# A nanobody against a helix bundle and its long loop

The site on this four-helix bundle protein from the bacterial candidate phyla posed a mixed chemical problem. Its helices set charged side chains beside hydrophobic ones, while a neighbouring loop, rich in proline and asparagine, offered backbone and side-chain amides. A binder had to cover the nonpolar surface without stranding polar groups.

Target sequence: MESYKKLTTYILATIIFDLTIVFCRRWIDPKSRTTDQMIQAARSGKQNIAEGASVQSLESYIKLLGVTEGSQRELAADFEDFLRQRKLPIWEKDNPGVRRFRKFRAIWLKPNQPNTPNLPNSPVEAANMLLTFCQMETFLLKRQIEALKDKFVREGGFRENLFKKRLDYRHKTGTIQKAL

Starting nanobody sequence: QVQLQESGGGLVAAGGSLRLSCAASGNTLNLIEMGWYRQAPGKERELVASIYLSDITNYADSVKGRFTISRDNAKNTVYLAMASLKPEDTAVYYCAAKVLGNVSVEDVFAPGKIYWGQGTQVTVSS

Co-folded model of the target and the binder:
């Protein structure tokens, strides 16, 4: 509810989730398993970032963000399949539309309120937008995971830090008292 | 294209409670956010609380901890539970729904459309 809602990866995952729901409502059979699978992948991506913020362990957080990255890659593949099955082009990174989508910055215009962009009115444009956002999300997640791994190497893990705190406590109270 | 039906307003003593509801109907395919705004006499309309498709909620600072926005399982109705009401909460409360536009690639960052209810009066007596 607090600090994780300010993370760019969380904000973008939230936008992807909301736009995926609208996408499915517009262009996919509401009763198909494809709709359920896409919405579940998008929700899982957002939910695991939120859940990761509640764990106290860097190891657990890194693991949950890895699951989020996997869910976003699965969702990206679903948008690619949508395009291929309809014989619509997957736009390259230098496509003017992709360049426009990549200018999006997933930051709140107001605290705790996402700035959800509009979804294009054609299925080829909308699917390429969401594919582009999923690729941006996976890139940002990789960088977030790398930063957490570097922190883990520098500072130790949850178990190591609890052990250090237990040693500090014994130095201050337990072992010293017995020596008296 | 989106119609909003509000209910639940009225007169209540300070410290009391009310529950507002708002049902959305019509073309709700692009609806991404519902919420409540209020307008007191001589003041501008202000956001009270909102809820997104993702169930993210936002609250005005003045109502945090006292008001709760929620959505039913059918998704087209939102509720505002108002507790510990104060005289300064007196206002006309408007349901609002934000709807994504159907736009071209060039306009994806343009603002969406907001639909408004007719408003319901909430009066909190001293």
């Amino acid at each position: 509810m607090e600090s994780y809602k300010k993370l760019t990866t969380y904000i973008l995952a939230t936008i992807i989730f909301d736009l995926t729901i609208v996408f499915c409502r517009r262009w996919i059979d509401p009763k198909s398993r494809t709709t359920d699978q896409m919405i579940q992948a998008a929700r899982s991506g957002k939910q695991n970032i939120a859940e990761g913020a509640s764990v106290q362990s860097l190891e657990s957080y890194i693991k949950l963000l890895g699951v989020t990255e996997g869910s976003q890659r699965e969702l990206a593949a679903d948008f690619e399949d949508f395009l291929r099955q309809r014989k619509l082009p997957i736009w390259e990174k230098d496509n003017p539309g992709v360049r426009r989508f990549r200018k999006f910055r997933a930051i709140w215009l107001k605290p705790n309120q996402p700035n959800t962009p509009n979804l294009p009115n054609s299925p080829v444009e909308a699917a390429n937008m969401l594919l582009t956002f999923c690729q941006m999300e996976t890139f940002l997640l990789k960088r977030q995971i790398e930063a957490l791994k570097d922190k883990f190497v520098r500072e130790g893990g949850f178990r190591e830090n609890l052990f250090k705190k237990r040693l500090d406590y014994r130095h201050k109270t337990g072992t010293i008292q017995k020596a008296l | 294209q989106v119609q909003l039906q509000e209910s639940g307003g009225g007169l209540v003593a300070a410290g009391g409670s009310l529950r507002l509801s708002c049902a959305a109907s019509g073309n709700t395919l692009n609806l991404i956010e519902m919420g409540w705004y209020r307008q007191a006499p001589g003041k501008e309309r202000e956001l009270v609380a909102s809820i997104y498709l993702s169930d993210i909620t936002n609250y005005a600072d003045s109502v945090k901890g006292r008001f709760t926005i929620s959505r039913d399982n059918a998704k087209n109705t939102v509720y505002l539970a108002m507790a510990s009401l104060k005289p300064e909460d007196t206002a006309v409360y408007y349901c609002a729904a934000k709807v994504l536009g159907n736009v071209s690639v060039e306009d994806v960052f343009a603002p969406g459309k907001i639909y408004w209810g007719q408003g319901t009066q909430v009066t909190v007596s001293s």

All structures and binding effects described here were computed, and none was measured in a laboratory. Numbering runs sequentially along each chain, without an antibody scheme. Substitutions always refer to the binder, and each round was built on, and compared with, the best design so far.

At the start, the binder's CDR1 and CDR2 loops lay mainly against the target's helical stretch from Tyr10 to Arg26. CDR3 followed the target loop around Asn118 and reached a hydrophobic patch near target Phe101.

## The helical face and the Asn118 loop

Round 1 combined p.Ile56Val, p.Lys98Arg and p.Gly101Leu, which together were predicted to be helpful. The shorter Val56 gave up target Tyr10, kept Thr14 and met Lys46. Arg98 grazed target Asn115, where lysine had found no steady partner. Leu101 retained glycine's backbone hydrogen bond to target Asn118 and added packing against it. That extra coverage may have mattered, but no substitution was tested alone. All three were carried forward.

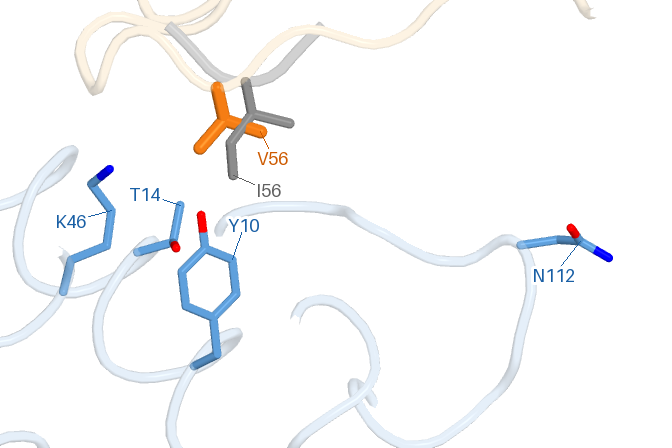
The p.Ile56Val site with target Tyr10, Thr14 and Lys46; close-ups show old side chains in gray, new ones in orange and target residues in blue. The close-ups each come from a single predicted structure, whose polar contacts are dashed; the description keeps to bonds found in a majority of the models.

Round 2 introduced p.Gly112Asn alone, and it was predicted to be helpful. Glycine had scarcely reached target Asn118, whereas asparagine hydrogen-bonded to that residue and to the backbone of target Thr116. An amide can both donate and accept hydrogen bonds, which probably suited this polar loop. The variant became the best design so far.

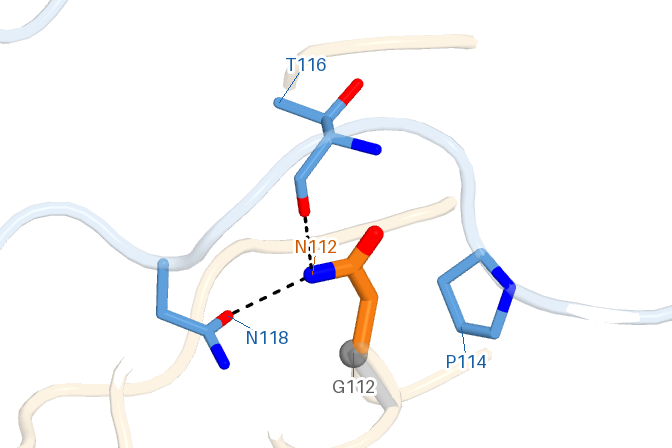
The p.Gly112Asn site with target Pro114, Thr116 and Asn118.

In round 3, p.Thr57Met, p.Leu100Ala and p.Val105Gly were predicted to be harmful and were discarded. Met57 lost threonine's backbone bond to target Lys5. Leu100 had packed against target Leu19, Val22, Thr116 and Asn118, and Val105 against Trp91, Phe101 and Glu125. Their small replacements offered only backbone hydrogen bonds, to target Arg26 and Glu125 respectively, which apparently did not repay the lost packing.

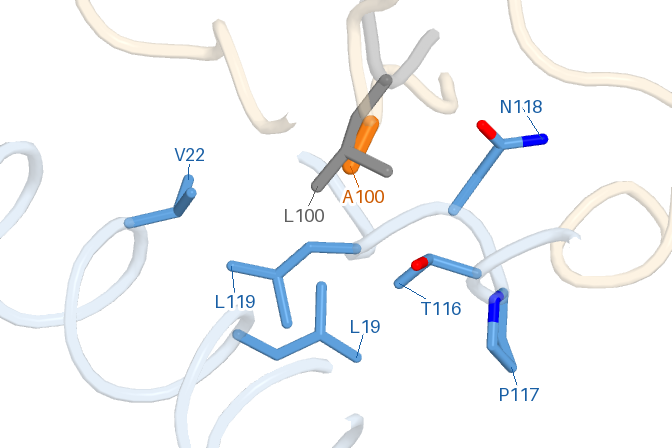
The p.Leu100Ala site with target Leu19, Val22, Thr116 and Asn118.

## Around target Asp18 and the aromatic patch

Round 4 brought p.Leu31Met, p.Tyr52His and p.Val108Leu, a set predicted to be very harmful. Met31 made a backbone bond to target Arg25, which leucine had only brushed. Leu108 kept most of valine's contacts but stopped packing on target Asn118. His52 added a hydrogen bond to target Asp18, yet binder Leu53 and Ser54 lost their backbone bonds to it. The new bond may have come at the expense of a better arrangement.

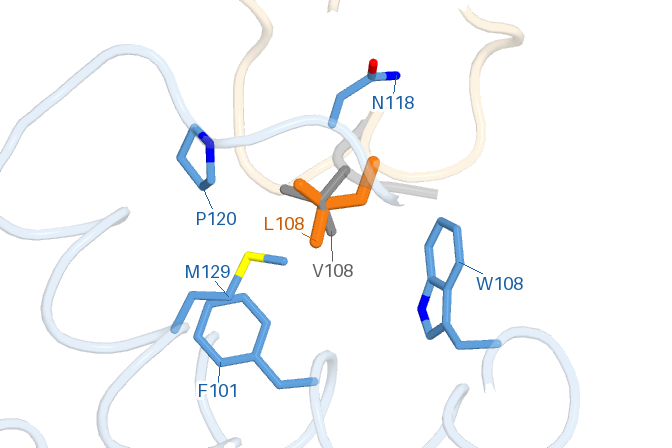
The p.Val108Leu site with target Phe101, Asn118, Pro120 and Met129.

The pairing of p.Ser54Asn and p.Val103Tyr in round 5 was predicted to be strongly harmful. Ser54 had bonded to target Asp18 through both backbone and side chain, and to Lys46 through its backbone. Asn54 merely packed against target Phe17 and Lys46. Tyr103 preserved the backbone pairing with target Asn121 but lost valine's packing on Asn118. Serine's compact hydroxyl plausibly fitted where a longer amide could not.

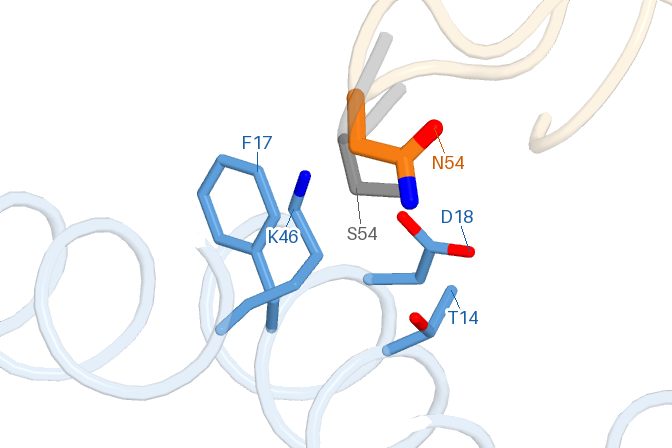
The p.Ser54Asn site with target Phe17, Asp18 and Lys46.

For round 6, p.Tyr52Val and p.Pro111Glu were predicted to be severely harmful. Tyr52 had rested on target Asp18, and Pro111 had lightly touched target Pro114 and Asn118. The variant could not be placed reliably on the target, so contacts cannot explain the result. Losing proline's constraint on the shape of CDR3 was one possible cause.

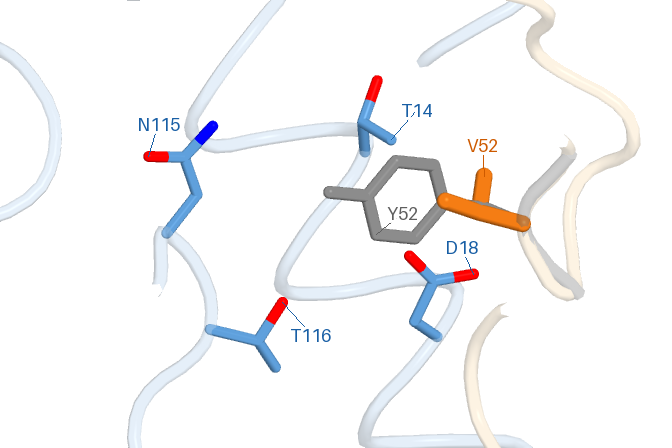
The p.Tyr52Val site, laid onto the earlier design's pose, with target Thr14, Asp18 and Thr116.

Round 7 made p.Leu29Gln, p.Phe109Arg and p.Asn112Val, together predicted to be very harmful. Again no trustworthy binding arrangement emerged. Previously, Leu29 had packed on target Arg25, and Phe109 against target Arg100, Phe104, Ile107 and Pro117. Arginine would bring positive charge to that largely hydrophobic patch, beside another arginine, while valine could not make binder Asn112's side-chain hydrogen bonds. Either mismatch could have contributed.

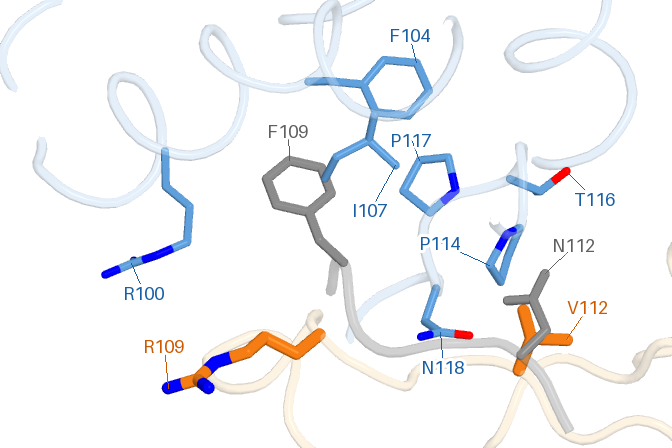
The p.Phe109Arg and p.Asn112Val sites, laid onto the earlier design's pose, with target Arg100, Phe104, Thr116 and Asn118.

## The arginine edge and the groove between helix and loop

In round 8, p.Leu29Tyr, p.Asn30Asp and p.Ala110Leu were predicted to be harmless, leaving the design about where it stood. Tyr29 packed on target Arg25 as leucine had, and Leu110 kept alanine's backbone bond to target Asn118. Asp30 turned a hydrogen bond with target Arg26 into a salt bridge, while binder Leu53 lost its backbone bond to target Asp18. Gains and losses may have cancelled, and the set was not adopted.

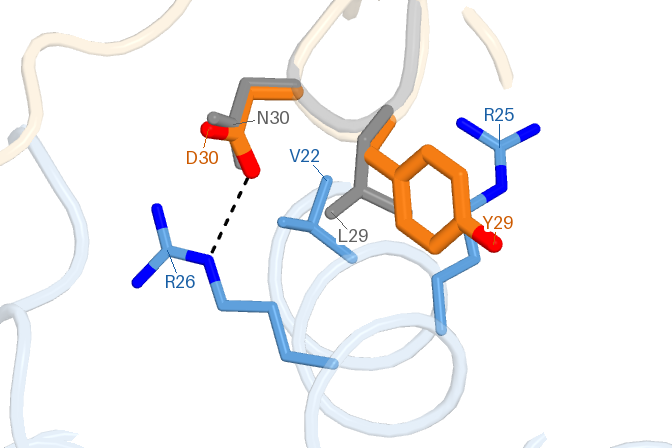
The p.Leu29Tyr and p.Asn30Asp sites with target Val22, Arg25 and Arg26.

Round 9 paired p.Leu100His with p.Asn112Tyr, and the combination was predicted to be highly harmful. His100 bonded to target Asn118 and the Leu119 backbone but gave up leucine's packing on Leu19 and Thr116. Tyr112 kept the bond to the target Thr116 backbone, while its bond to Asn118 gave way to packing. Rigid rings may have fitted these positions poorly despite their polar contacts.

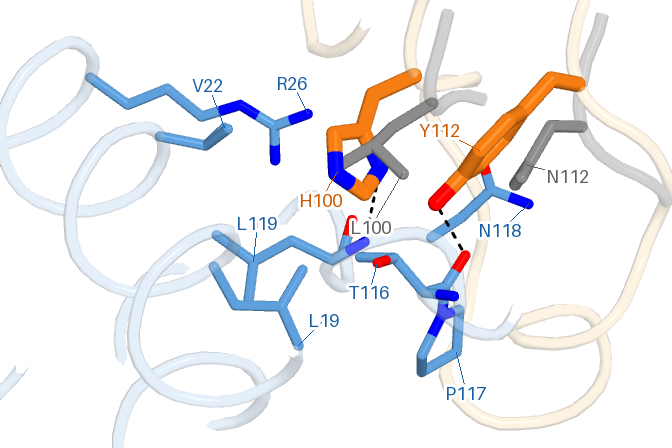
The p.Leu100His and p.Asn112Tyr sites with target Leu19, Val22, Thr116, Asn118 and Leu119.

The round 10 substitutions, p.Thr57Asp, p.Leu100Ser and p.Asp107Asn, were predicted to be harmful. Asp57 added a salt bridge to the existing backbone bond with target Lys5, and Asn107, like aspartate, hardly met target Asn118. Ser100 traded all of leucine's packing for a hydrogen bond to the target Leu119 backbone. Uncovering the nonpolar surface of target Leu19 and Val22 probably outweighed the polar gains.

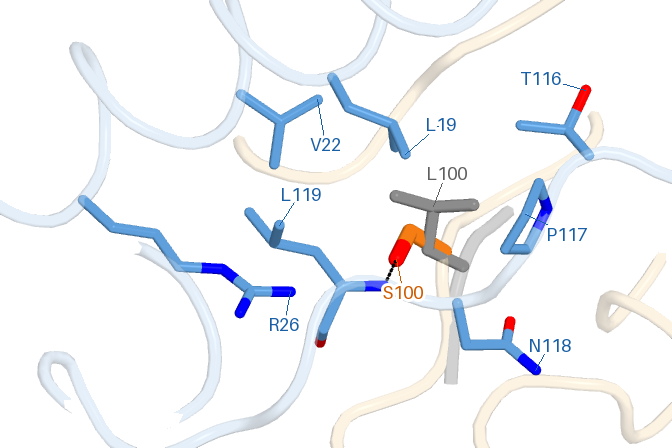
The p.Leu100Ser site with target Leu19, Val22 and Leu119.

Round 11 tried p.Leu53Phe, p.Leu100Ile and p.Val105Ile, which were predicted to be very harmful although all remained hydrophobic. Phe53 kept target Arg25 but lost Ile21 and the backbone bond to Asp18. Ile100 exchanged target Val22 for Leu119, and Ile105 lost target Glu125. The binder shifted, and its Ser54 lost backbone bonds to target Asp18 and Lys46. Shape seemed to matter as well as hydrophobicity.

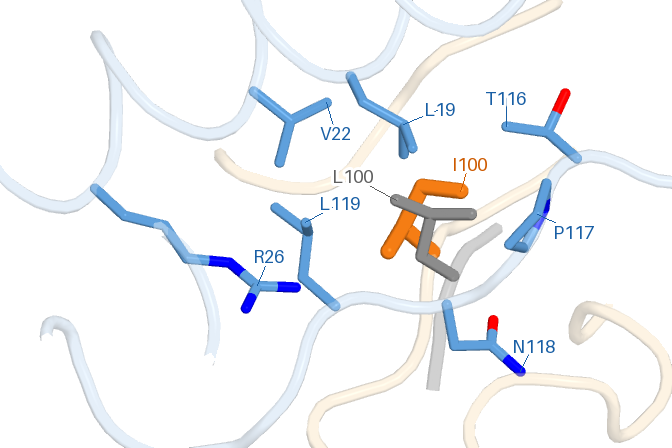
The p.Leu100Ile site with target Leu19, Val22, Thr116 and Leu119.

With p.Asn30Pro and p.Ser54Arg, round 12 was predicted to be strongly harmful. Pro30 packed on target Val22 in place of the hydrogen bond to Arg26. Arg54 lay against target Ile21, abandoning serine's contacts with Phe17, Asp18 and Lys46. Despite its complementary charge, it formed no salt bridge with target Asp18. As with asparagine, the side chain may simply have been too large.

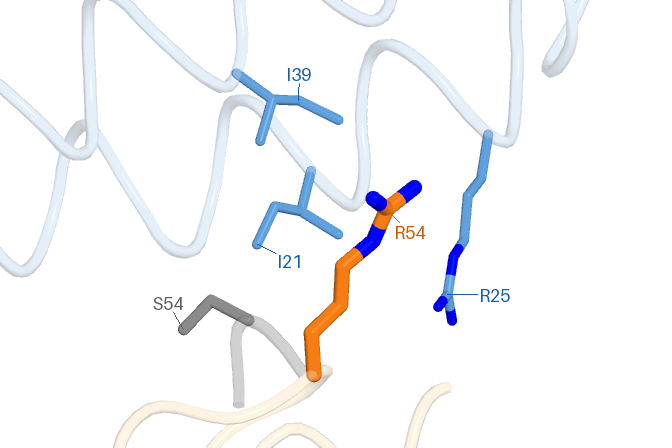
The p.Ser54Arg site, with the old binder laid onto the new pose, and target Ile21, Arg25 and Ile39.

## The hydrophobic patch and the charged rim

Round 13 combined p.Ile32Val, p.Val108Pro and p.Phe109Gln and was predicted to be severely harmful. The modelled placement was too uncertain to yield contacts. Ile32 had packed on target Thr116, while Val108 had covered target Phe101, Pro120 and Met129 and paired its backbone with Asn118. Proline lacks a backbone NH and could have broken that pairing. Glutamine would also replace Phe109's ring with a polar group beside target Phe104.

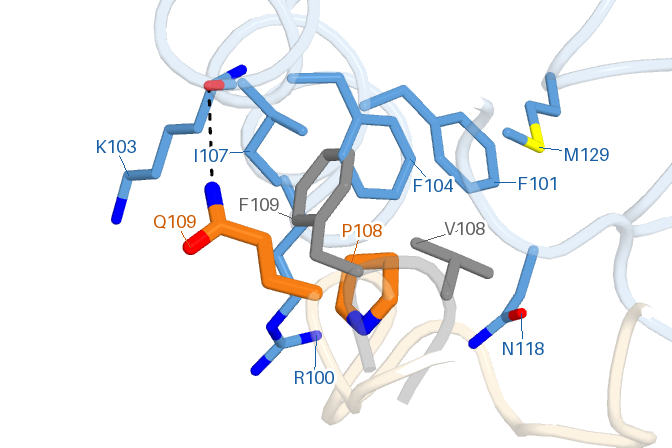
The p.Val108Pro and p.Phe109Gln sites with target Phe101, Phe104, Asn118 and Met129.

In round 14, p.Asn30Asp returned alongside p.Tyr52Lys, and the pair was predicted to be helpful. Asp30 again formed a salt bridge with target Arg26. Lys52 packed on target Asp18 as tyrosine had; its positive charge may have suited that acid, though no salt bridge appeared. Binder Arg98 also gained packing on target Pro114 and a hydrogen bond to Asn115. Neither substitution was isolated, and both entered the best design so far.

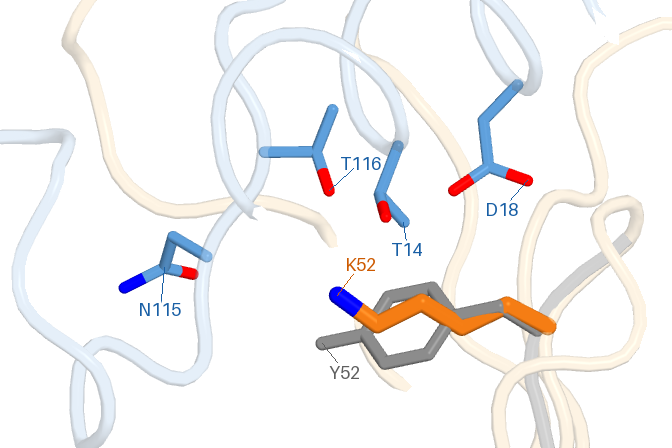
The p.Tyr52Lys site with target Thr14, Asp18, Asn115 and Thr116.

## Where the helix meets the loop

On its own in round 15, p.Leu100Tyr was predicted to be very harmful. Tyrosine kept leucine's contacts with target Leu19, Val22 and Thr116 and added Pro117 and Asn118. However, binder Leu29 and Leu53 came away from target Arg25, and Leu53 lost its backbone bond to target Asp18. The ring probably acted as a wedge, enlarging its own footprint while loosening CDR1 and CDR2.

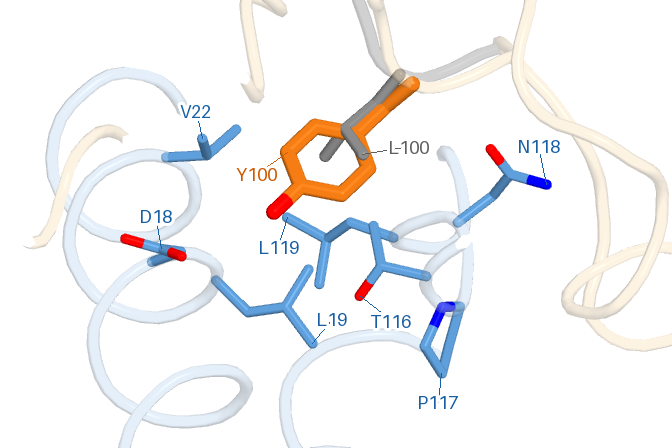
The p.Leu100Tyr site with target Asp18, Leu19, Val22, Thr116 and Asn118.

Round 16 joined p.Asp30Thr to p.Arg98Ile, a pair predicted to be harmful. Thr30 lost the salt bridge and only skimmed target Val22 and Arg26. Ile98 still packed on target Pro114 but could not reproduce arginine's hydrogen bonds to that residue's backbone and to Asn115. Both changes removed polar links, so the cost could not be assigned to either.

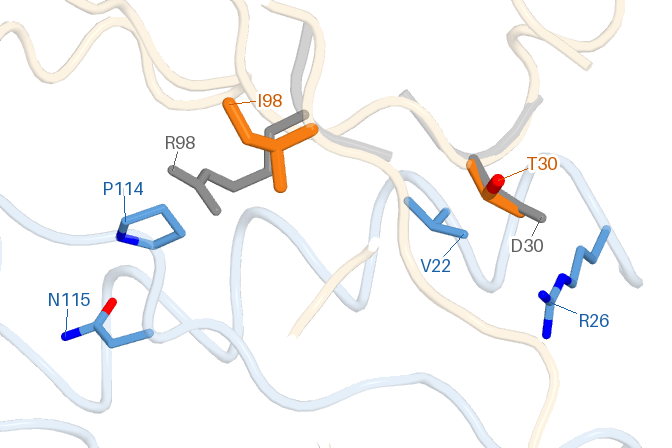
The p.Arg98Ile and p.Asp30Thr sites with target Val22, Arg26, Pro114 and Asn115.

In round 17, p.Leu100Ala with p.Asn112Ser was predicted to be harmful. Alanine again exchanged leucine's packing for a backbone bond to target Arg26. Binder Asn112 had been hydrogen-bonding to target Asn115, Thr116 and Asn118, whereas serine made only glancing contact with Asn118. Both replacements seemed too short to reach their former partners.

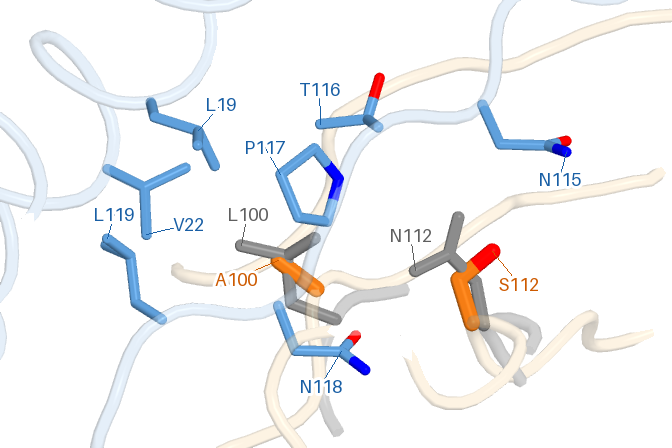
The p.Leu100Ala and p.Asn112Ser sites with target Leu19, Val22, Asn115, Thr116 and Asn118.

## What the target wants

The best design overall came from round 14 and carried p.Asn30Asp, p.Tyr52Lys, p.Ile56Val, p.Lys98Arg, p.Gly101Leu and p.Gly112Asn. It was predicted to be far better than the starting nanobody, with a confidently modelled interface.

Final sequence: QVQLQESGGGLVAAGGSLRLSCAASGNTLDLIEMGWYRQAPGKERELVASIKLSDVTNYADSVKGRFTISRDNAKNTVYLAMASLKPEDTAVYYCAARVLLNVSVEDVFAPNKIYWGQGTQVTVSS

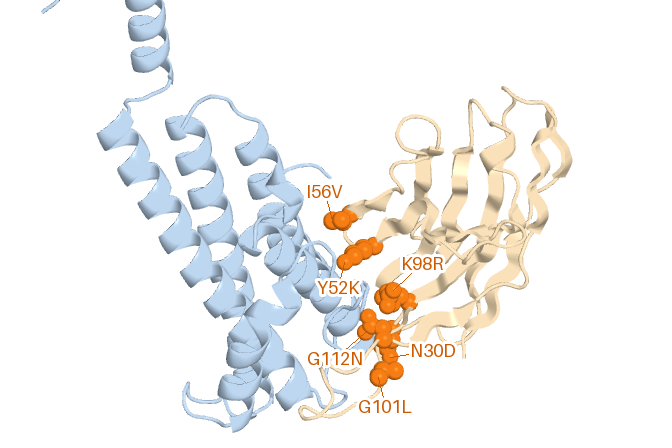
The whole final complex, with the target in pale blue, the binder in pale orange and side chains that differ from the start as orange spheres.

Along the target loop, the predictions favored an amide at binder position 112, the one gain shown in isolation. They also favored keeping the backbone bonds from binder positions 101, 108 and 110 to target Asn118, and from 103 to Asn121. At binder position 100 they favored leucine, bridging target Leu19, Val22 and Thr116. Every design with a smaller, aromatic or differently branched residue there fared worse, although only tyrosine was tested alone.

The remaining preferences rested on combined substitutions. Binder Val105, Val108 and Phe109 supplied hydrophobic cover around target Phe101 and Phe104. Binder Leu53 and the small Ser54 held target Asp18, with lysine beside them at 52. An acid at binder position 30 complemented target Arg26, and arginine at 98 reached target Pro114 and Asn115.

The predictions argued against bulk at binder position 54, proline at 108 and polar or charged residues at 109. They also disfavored buying new local contacts at the cost of CDR2's backbone bonds to target Asp18, which were missing from many of the poorer designs.